# Side-chain swaps in a minibinder against minor tail protein G

The starting design is a 94-residue, three-helix minibinder, modelled against minor tail protein G (possibly just one domain of it).

Target: MKSFLKTKNVPFCDETITITQLSGLERYDFLDYCSDLPKPDAPDKPAEDASDKELNQYYEAMSAVVKKWERLSFMGQSRLVAYGAKFDIEDLEERHQYIMSSMMPDQVKGLHDEIAKFSGIPLPDLEEETEERVDSEKELEPADPKG

Starting binder: QDEDELKRLFKILVKKFRKFVRAAKKALDDGSEEVKKLLKIFKYLFFDLIHSLILIFADNDDYFVTHGDYLTKLFDRFRAAVRRYYKDDDDDDQ

Here is the predicted structure of the unmutated complex.
Amino acid sequence: MKSFLKTKNVPFCDETITITQLSGLERYDFLDYCSDLPKPDAPDKPAEDASDKELNQYYEAMSAVVKKWERLSFMGQSRLVAYGAKFDIEDLEERHQYIMSSMMPDQVKGLHDEIAKFSGIPLPDLEEETEERVDSEKELEPADPKG
Amino acid sequence: QDEDELKRLFKILVKKFRKFVRAAKKALDDGSEEVKKLLKIFKYLFFDLIHSLILIFADNDDYFVTHGDYLTKLFDRFRAAVRRYYKDDDDDDQ
């Protein structure tokens, strides 16, 4: 069968791996996967006059929710990687588990971003590039202290 | 259209968080005695901004997939900035 999807080689951990574009079906299946992930609710905000004890309880609840979101992000990123990099593993679920258990979060994020760009999947505005330049020039001019 | 407004809101919130973390770190590095008065305000505002980002993530899959670890980064930066005060603030002495 002929594939119309492009492939390319990218460096990864002193090796080269082949990544591929996601097909339309794979892209929709990926979106379904992300939509079906169980998303935690934000904790209820305490009142402005909440006691220190109430604020600490809110802090602990928020910390737990934030960790869950980080895990969900990792699961979604690694799922995209499983679609776009085969690693000689034919079964998608087995490949996804391999990626999650064998790579650091930063490695998964790097591959995710490469595959998303290669597949024409838009990434929401990337704060790292714009934020660094804007912050260093305009918002980090404390040479005009105070306002 | 609505996607453009979401991007704008997300950028604004992230920018406010970075400013807030930087200001808290500077105040603590200077050894300011006034930082104790500001820390409760910083905690409340910081968590309010985190709460807003979580609401965006809940409704926007591409945002949590792309930036879900960003909440942890903000949390860790804030925690590092206030670490000394947080440890000393554990006792209640009225």

Binder helix 2 lays F47, I50, I54, F57 and A58 along a hydrophobic strip around target Y59, M62 and W69. On helix 3, binder F64 nestles among target C34, L37, W69 and L72. Salt bridges join binder K40 to target D52 and binder D48 to target K45.

Every structure and binding outcome here is computed, not measured. Swaps are all in the binder, and each variant is compared with its parent, the best design so far.

## K19E + D48I + A58G

Predicted affinity drops sharply, and the variant cannot be placed reliably. In the parent, binder K19 and D48 pair with target E139 and K45, while binder A58 touches target W69. The swaps reverse one charge, erase another and introduce a helix-weakening glycine; any could be responsible.

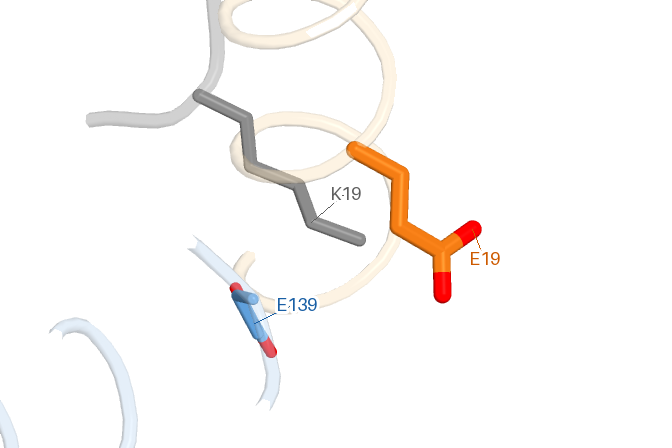
K19E near target E139, the variant overlaid on the parent's pose, with the old side chain gray, the new orange and target residues blue. Dashes in these pictures mark polar contacts in a single prediction; only those that persist from model to model count as bonds in the text.

## F64A + T66L + Y86L

Computed binding is essentially unchanged, so the parent stays. Alanine gives up the pocket binder F64 filled, but the binder resettles and its L66 reaches target F30, C34, G76 and Q77, perhaps compensating. Binder position 86 stays off the interface.

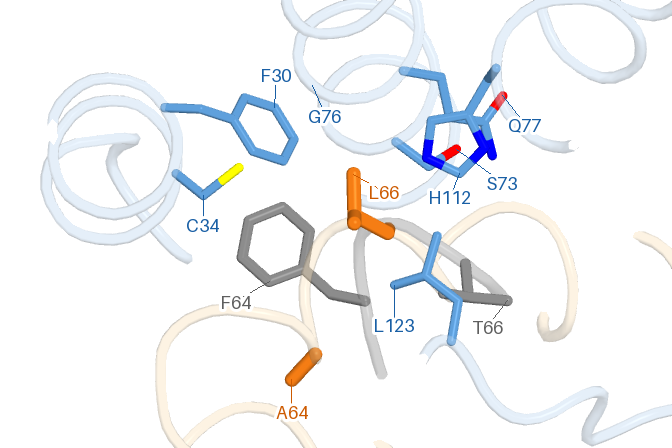
T66L and F64A with target F30, C34, S73, G76 and Q77.

## H51R + D61P

This variant outperforms the parent in the prediction, and both swaps carry forward. Binder R51 keeps histidine's hydrogen bond to the target P43 backbone and trades contact with target K45 for M62. Binder P61 rests against target S35, giving up aspartate's salt bridge to target K39. Arginine's reach or a stiffer loop could explain the gain.

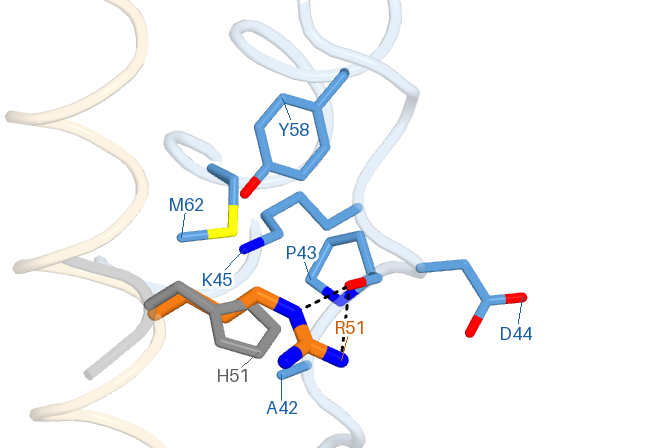
H51R with target A42, P43, K45 and M62.

## K7N + F17H + R51K

Predicted affinity holds level, and the parent stays. Binder K51 reproduces arginine's contacts with target A42, P43 and M62, suggesting either long cation serves. Binder positions 7 and 17 let go of target E129 and L140 at no evident net cost.

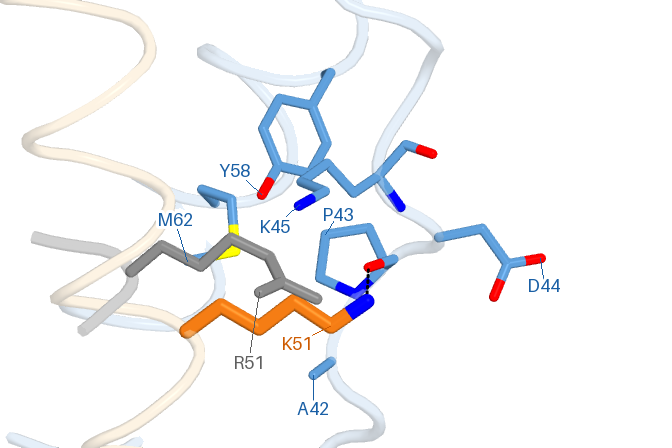
R51K with target A42, P43 and M62.

## R77K + R84K

Modelled binding shows no real change, and neither swap is kept. Binder K77 gains a salt bridge to target E131, while position 84 loses its bridge to target E141, possibly an even trade.

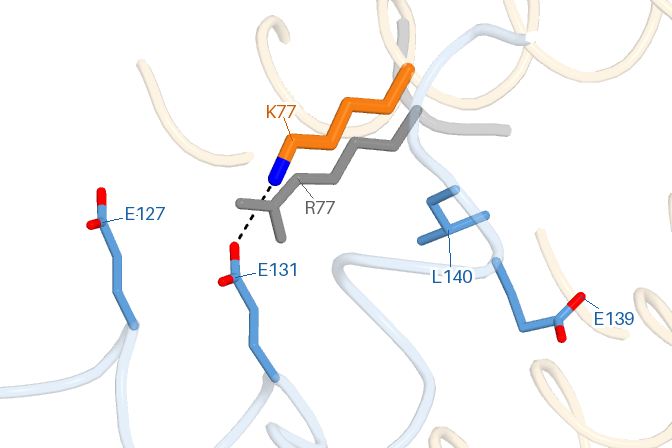
R77K with target E127, E131, E139 and L140.

## I41M + I54K

The variant is predicted to fall far below the parent and finds no dependable binding mode. Binder I41 only grazes target E48, whereas binder I54 sits against target A42, V65 and W69. A charge in that greasy patch is the likelier culprit.

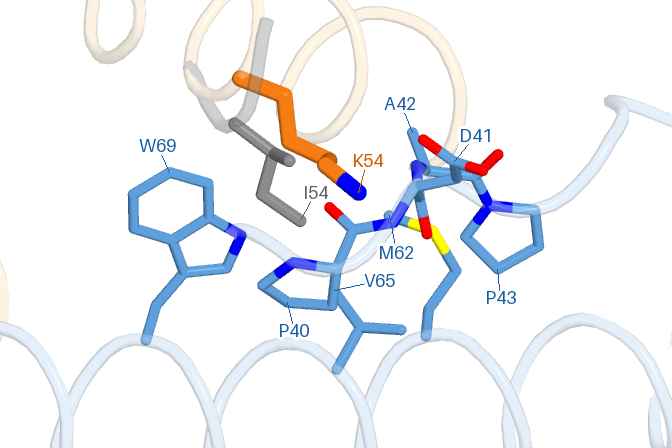
I54K, with the variant overlaid on the parent's pose, near target A42, M62, V65 and W69.

## E3Y + F47R + P61M

Computed affinity falls steeply, leaving the complex unresolved. Binder E3 has no lasting contact to lose, but arginine replaces the ring lying against target Y59 and M62, and methionine frees the loop beside target S35. I suspect F47R most, though it is not isolated.

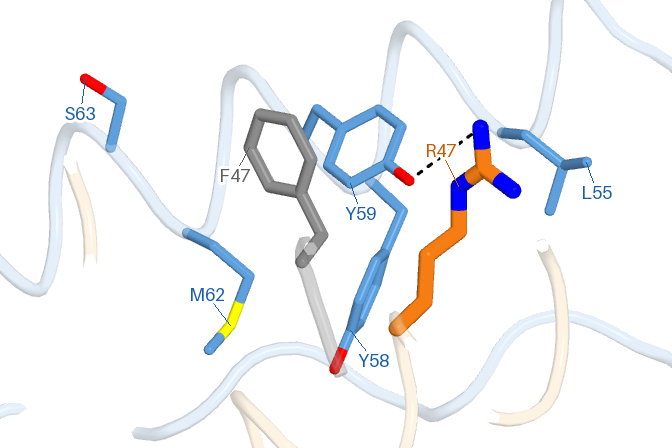
F47R with target L55, Y58, Y59 and M62.

## Y44I + R51K + F64R

Predicted binding decreases greatly, with no trustworthy placement. R51K was tolerated earlier, which points toward the other swaps. Isoleucine cannot make binder Y44's side-chain hydrogen bond to the target P46 backbone, and arginine brings charge to the largely nonpolar pocket beside target K39.

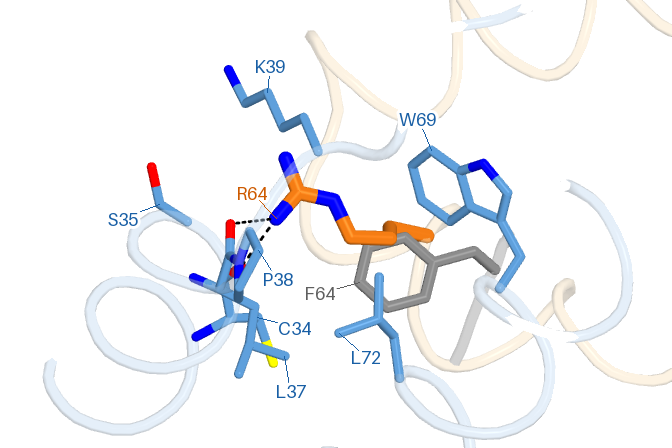
F64R with target C34, L37, K39, W69 and L72.

## F57V + D69E + T72I

This variant underperforms the parent in the model. Binder E69 gains a salt bridge to target K109 and binder I72 leans on target E70, but binder V57 keeps only target W69, losing L126. Thinner hydrophobic packing may outweigh the additions.

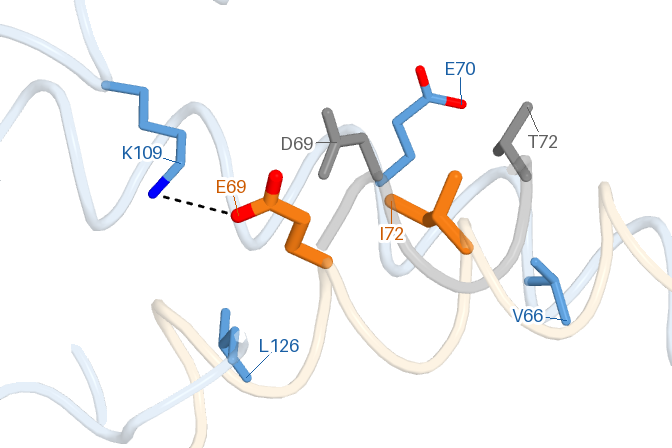
D69E and T72I with target V66, E70, K109 and L126.

## K43F + Y44R + T66L

Predicted affinity goes down. Binder R44 hydrogen-bonds to the backbone of target P46 and A47 but covers less of that loop than tyrosine. Binder F43 loses target Y59, and binder L66 only skims the target L123 region that threonine contacted. The blame cannot be divided.

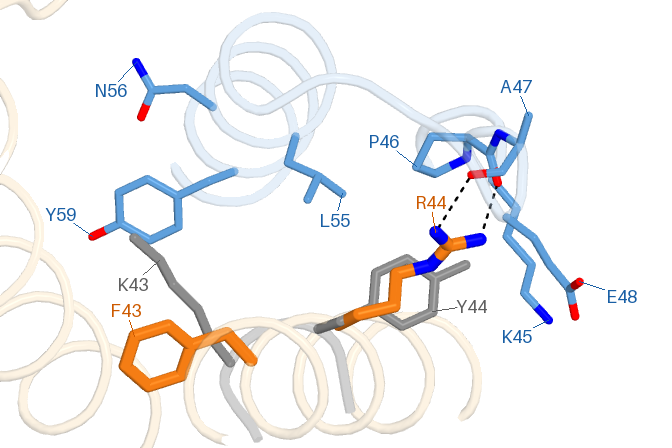
Y44R and K43F with target P46, A47, L55 and Y59.

## F47Y + Y63W + F64L

Computed binding decreases. Binder Y47 preserves the contacts with target Y59 and M62, but binder W63 loses target L126, and binder L64 no longer reaches target C34, L37 or K39. An underfilled pocket may contribute, although alanine there was tolerated alongside T66L and Y86L.

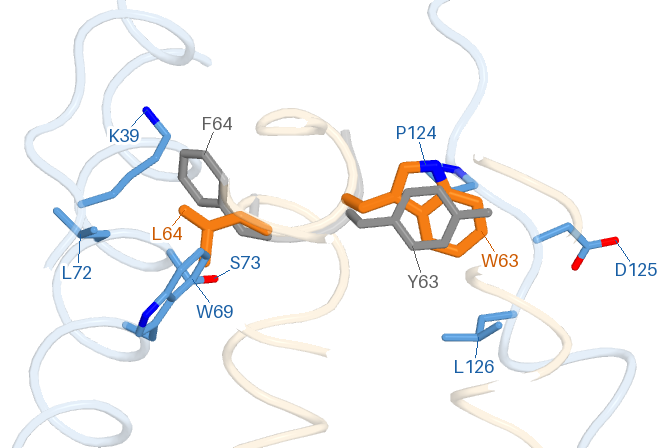
F64L and Y63W with target K39, W69, L72, P124 and L126.

## K7N + F10T + D48W

The variant ranks far behind the parent in predicted binding. Binder W48 still touches target K45 but cannot pair with its charge, and the shifted binder also loses its K40 bridge to target D52. Binder T10 moves from target T130 to L126. Since K7N was tolerated before, D48W or F10T looks more responsible.

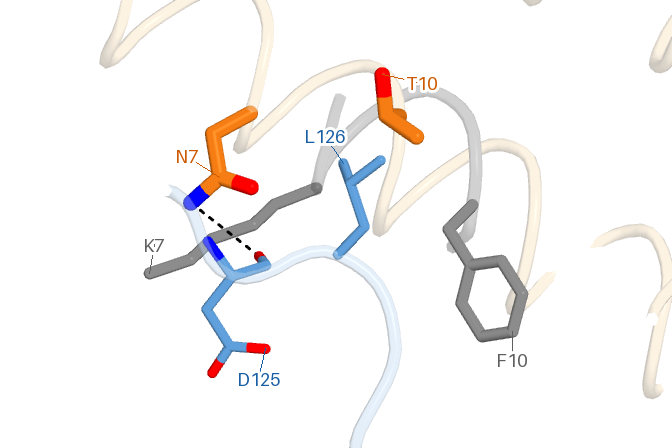
F10T and K7N near target D125 and L126, with the old binder overlaid on the new pose.

## L6F + K40I + A58G

Predicted affinity plunges, and no convincing complex emerges. Binder L6 is marginal to the interface, but isoleucine cannot bridge to target D52, and glycine removes the methyl against target W69. Both A58G variants fare this way, each also removing a salt bridge, so the cause stays ambiguous.

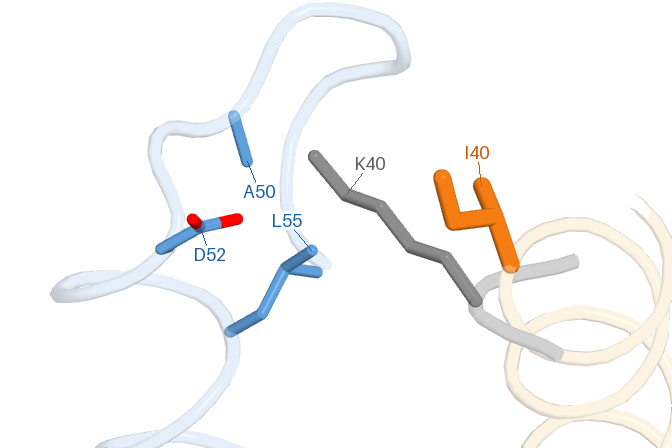
K40I with target A50, D52 and L55.

## K36Y + V82A + Y86L

Modelled binding increases, and this becomes the parent. None of these positions holds a lasting target contact before or after, so direct contacts do not explain it. The effect may be indirect: the binder resettles, bringing its T72 against target V66 and E70.

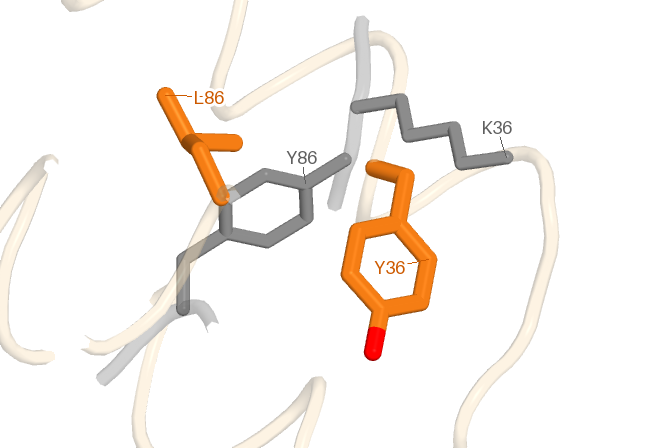
K36Y and Y86L, with the old binder overlaid on the new pose and no target residue close enough to draw.

## Y44R + R77K + R79Q

The variant beats the parent in the prediction, and all three swaps carry forward. In this parent, binder Y44 touches only target L55; arginine keeps that and adds hydrogen bonds to the backbone of target P46 and A47. Binder K77 and Q79 give up salt bridges to target E137 and E60, though Q79 still hydrogen-bonds to target S63. Y44R may pay off now because tyrosine had less to lose, but its companions differ too.

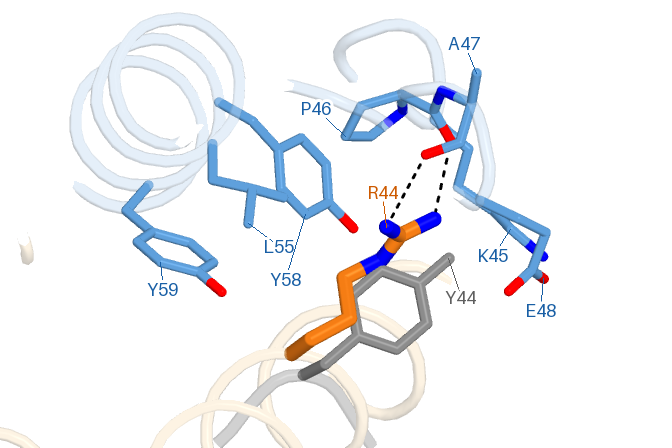
Y44R with target P46, A47, L55 and Y59.

## F57W + D69N

Computed affinity is down by a wide margin. Binder W57 touches target W69 just as phenylalanine does. Binder N69 trades a salt bridge to target K109 for a hydrogen bond to target Q77. The lost charge and the added bulk could both matter.

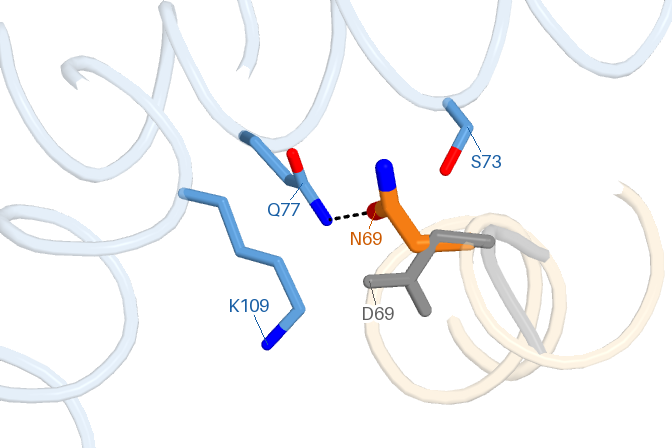
D69N with target S73, Q77 and K109.

## V21Q + I50L + F57W

Predicted binding decreases. Binder L50 keeps target M62 and adds V66, binder W57 stays on target W69, and position 21 remains uninvolved. Elsewhere, binder R51 slips off target A42, so bulk or altered shape may be nudging the helix.

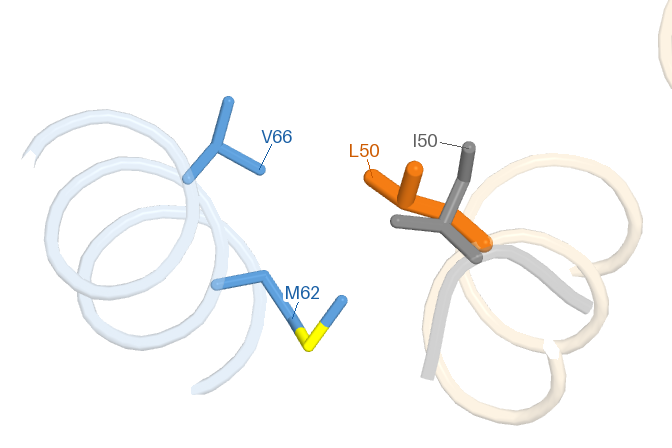
I50L with target M62 and V66.

## I54F + T66L + D69N

This variant trails the parent in the model. Binder F54 adds target M62 and V66, and binder L66 stays on target P124, but binder N69 again forfeits the bridge to target K109. Binder F64 also loses target C34 and K39, perhaps displaced by the larger side chains.

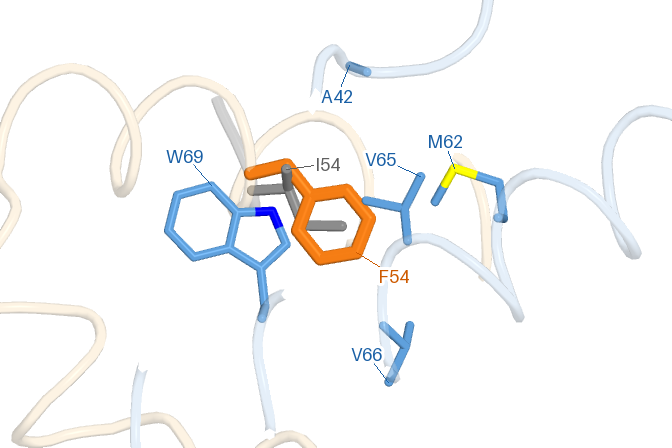
I54F with target M62, V65, V66 and W69.

## The resulting design

The best design carries K36Y + Y44R + H51R + D61P + R77K + R79Q + V82A + Y86L. Its predicted binding is far better than the start's, with a confidently modelled interface.

Final binder: QDEDELKRLFKILVKKFRKFVRAAKKALDDGSEEVYKLLKIFKRLFFDLIRSLILIFADNPDYFVTHGDYLTKLFDKFQAAARRYLKDDDDDDQ

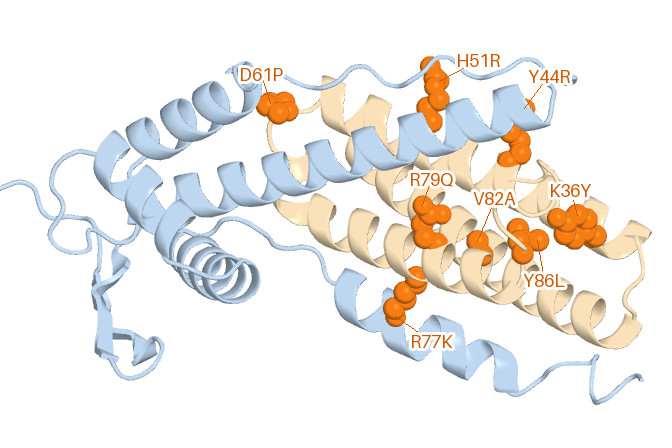
The final complex, target pale blue and binder pale orange, with side chains changed from the start as orange spheres.

## What this target wants

The predictions favor a snug hydrophobic face, binder F47, I50, I54, F57 and A58, along target Y59, M62, V65 and W69. Binder F64 fills the adjoining pocket, with binder V65 against target G76 and Q77, though a rearranged interface can do without that ring.

Around this core, they favor long cations at binder 44 and 51 that hydrogen-bond to the target's P43–A47 backbone, arginine 44 depending on context. They also favor proline at binder 61, gained together with R51, and polar partners at the rim: binder K40 for target D52, D48 for target K45 and Y58, and D69 for target K109.

Avoid positive charge at binder 47, 54 or 64, glycine at 58, resizing 54 or 57, and neutralizing 40, 48 or 69. Each appears only in variants predicted to bind worse, but always alongside other swaps, so these lessons remain inferences.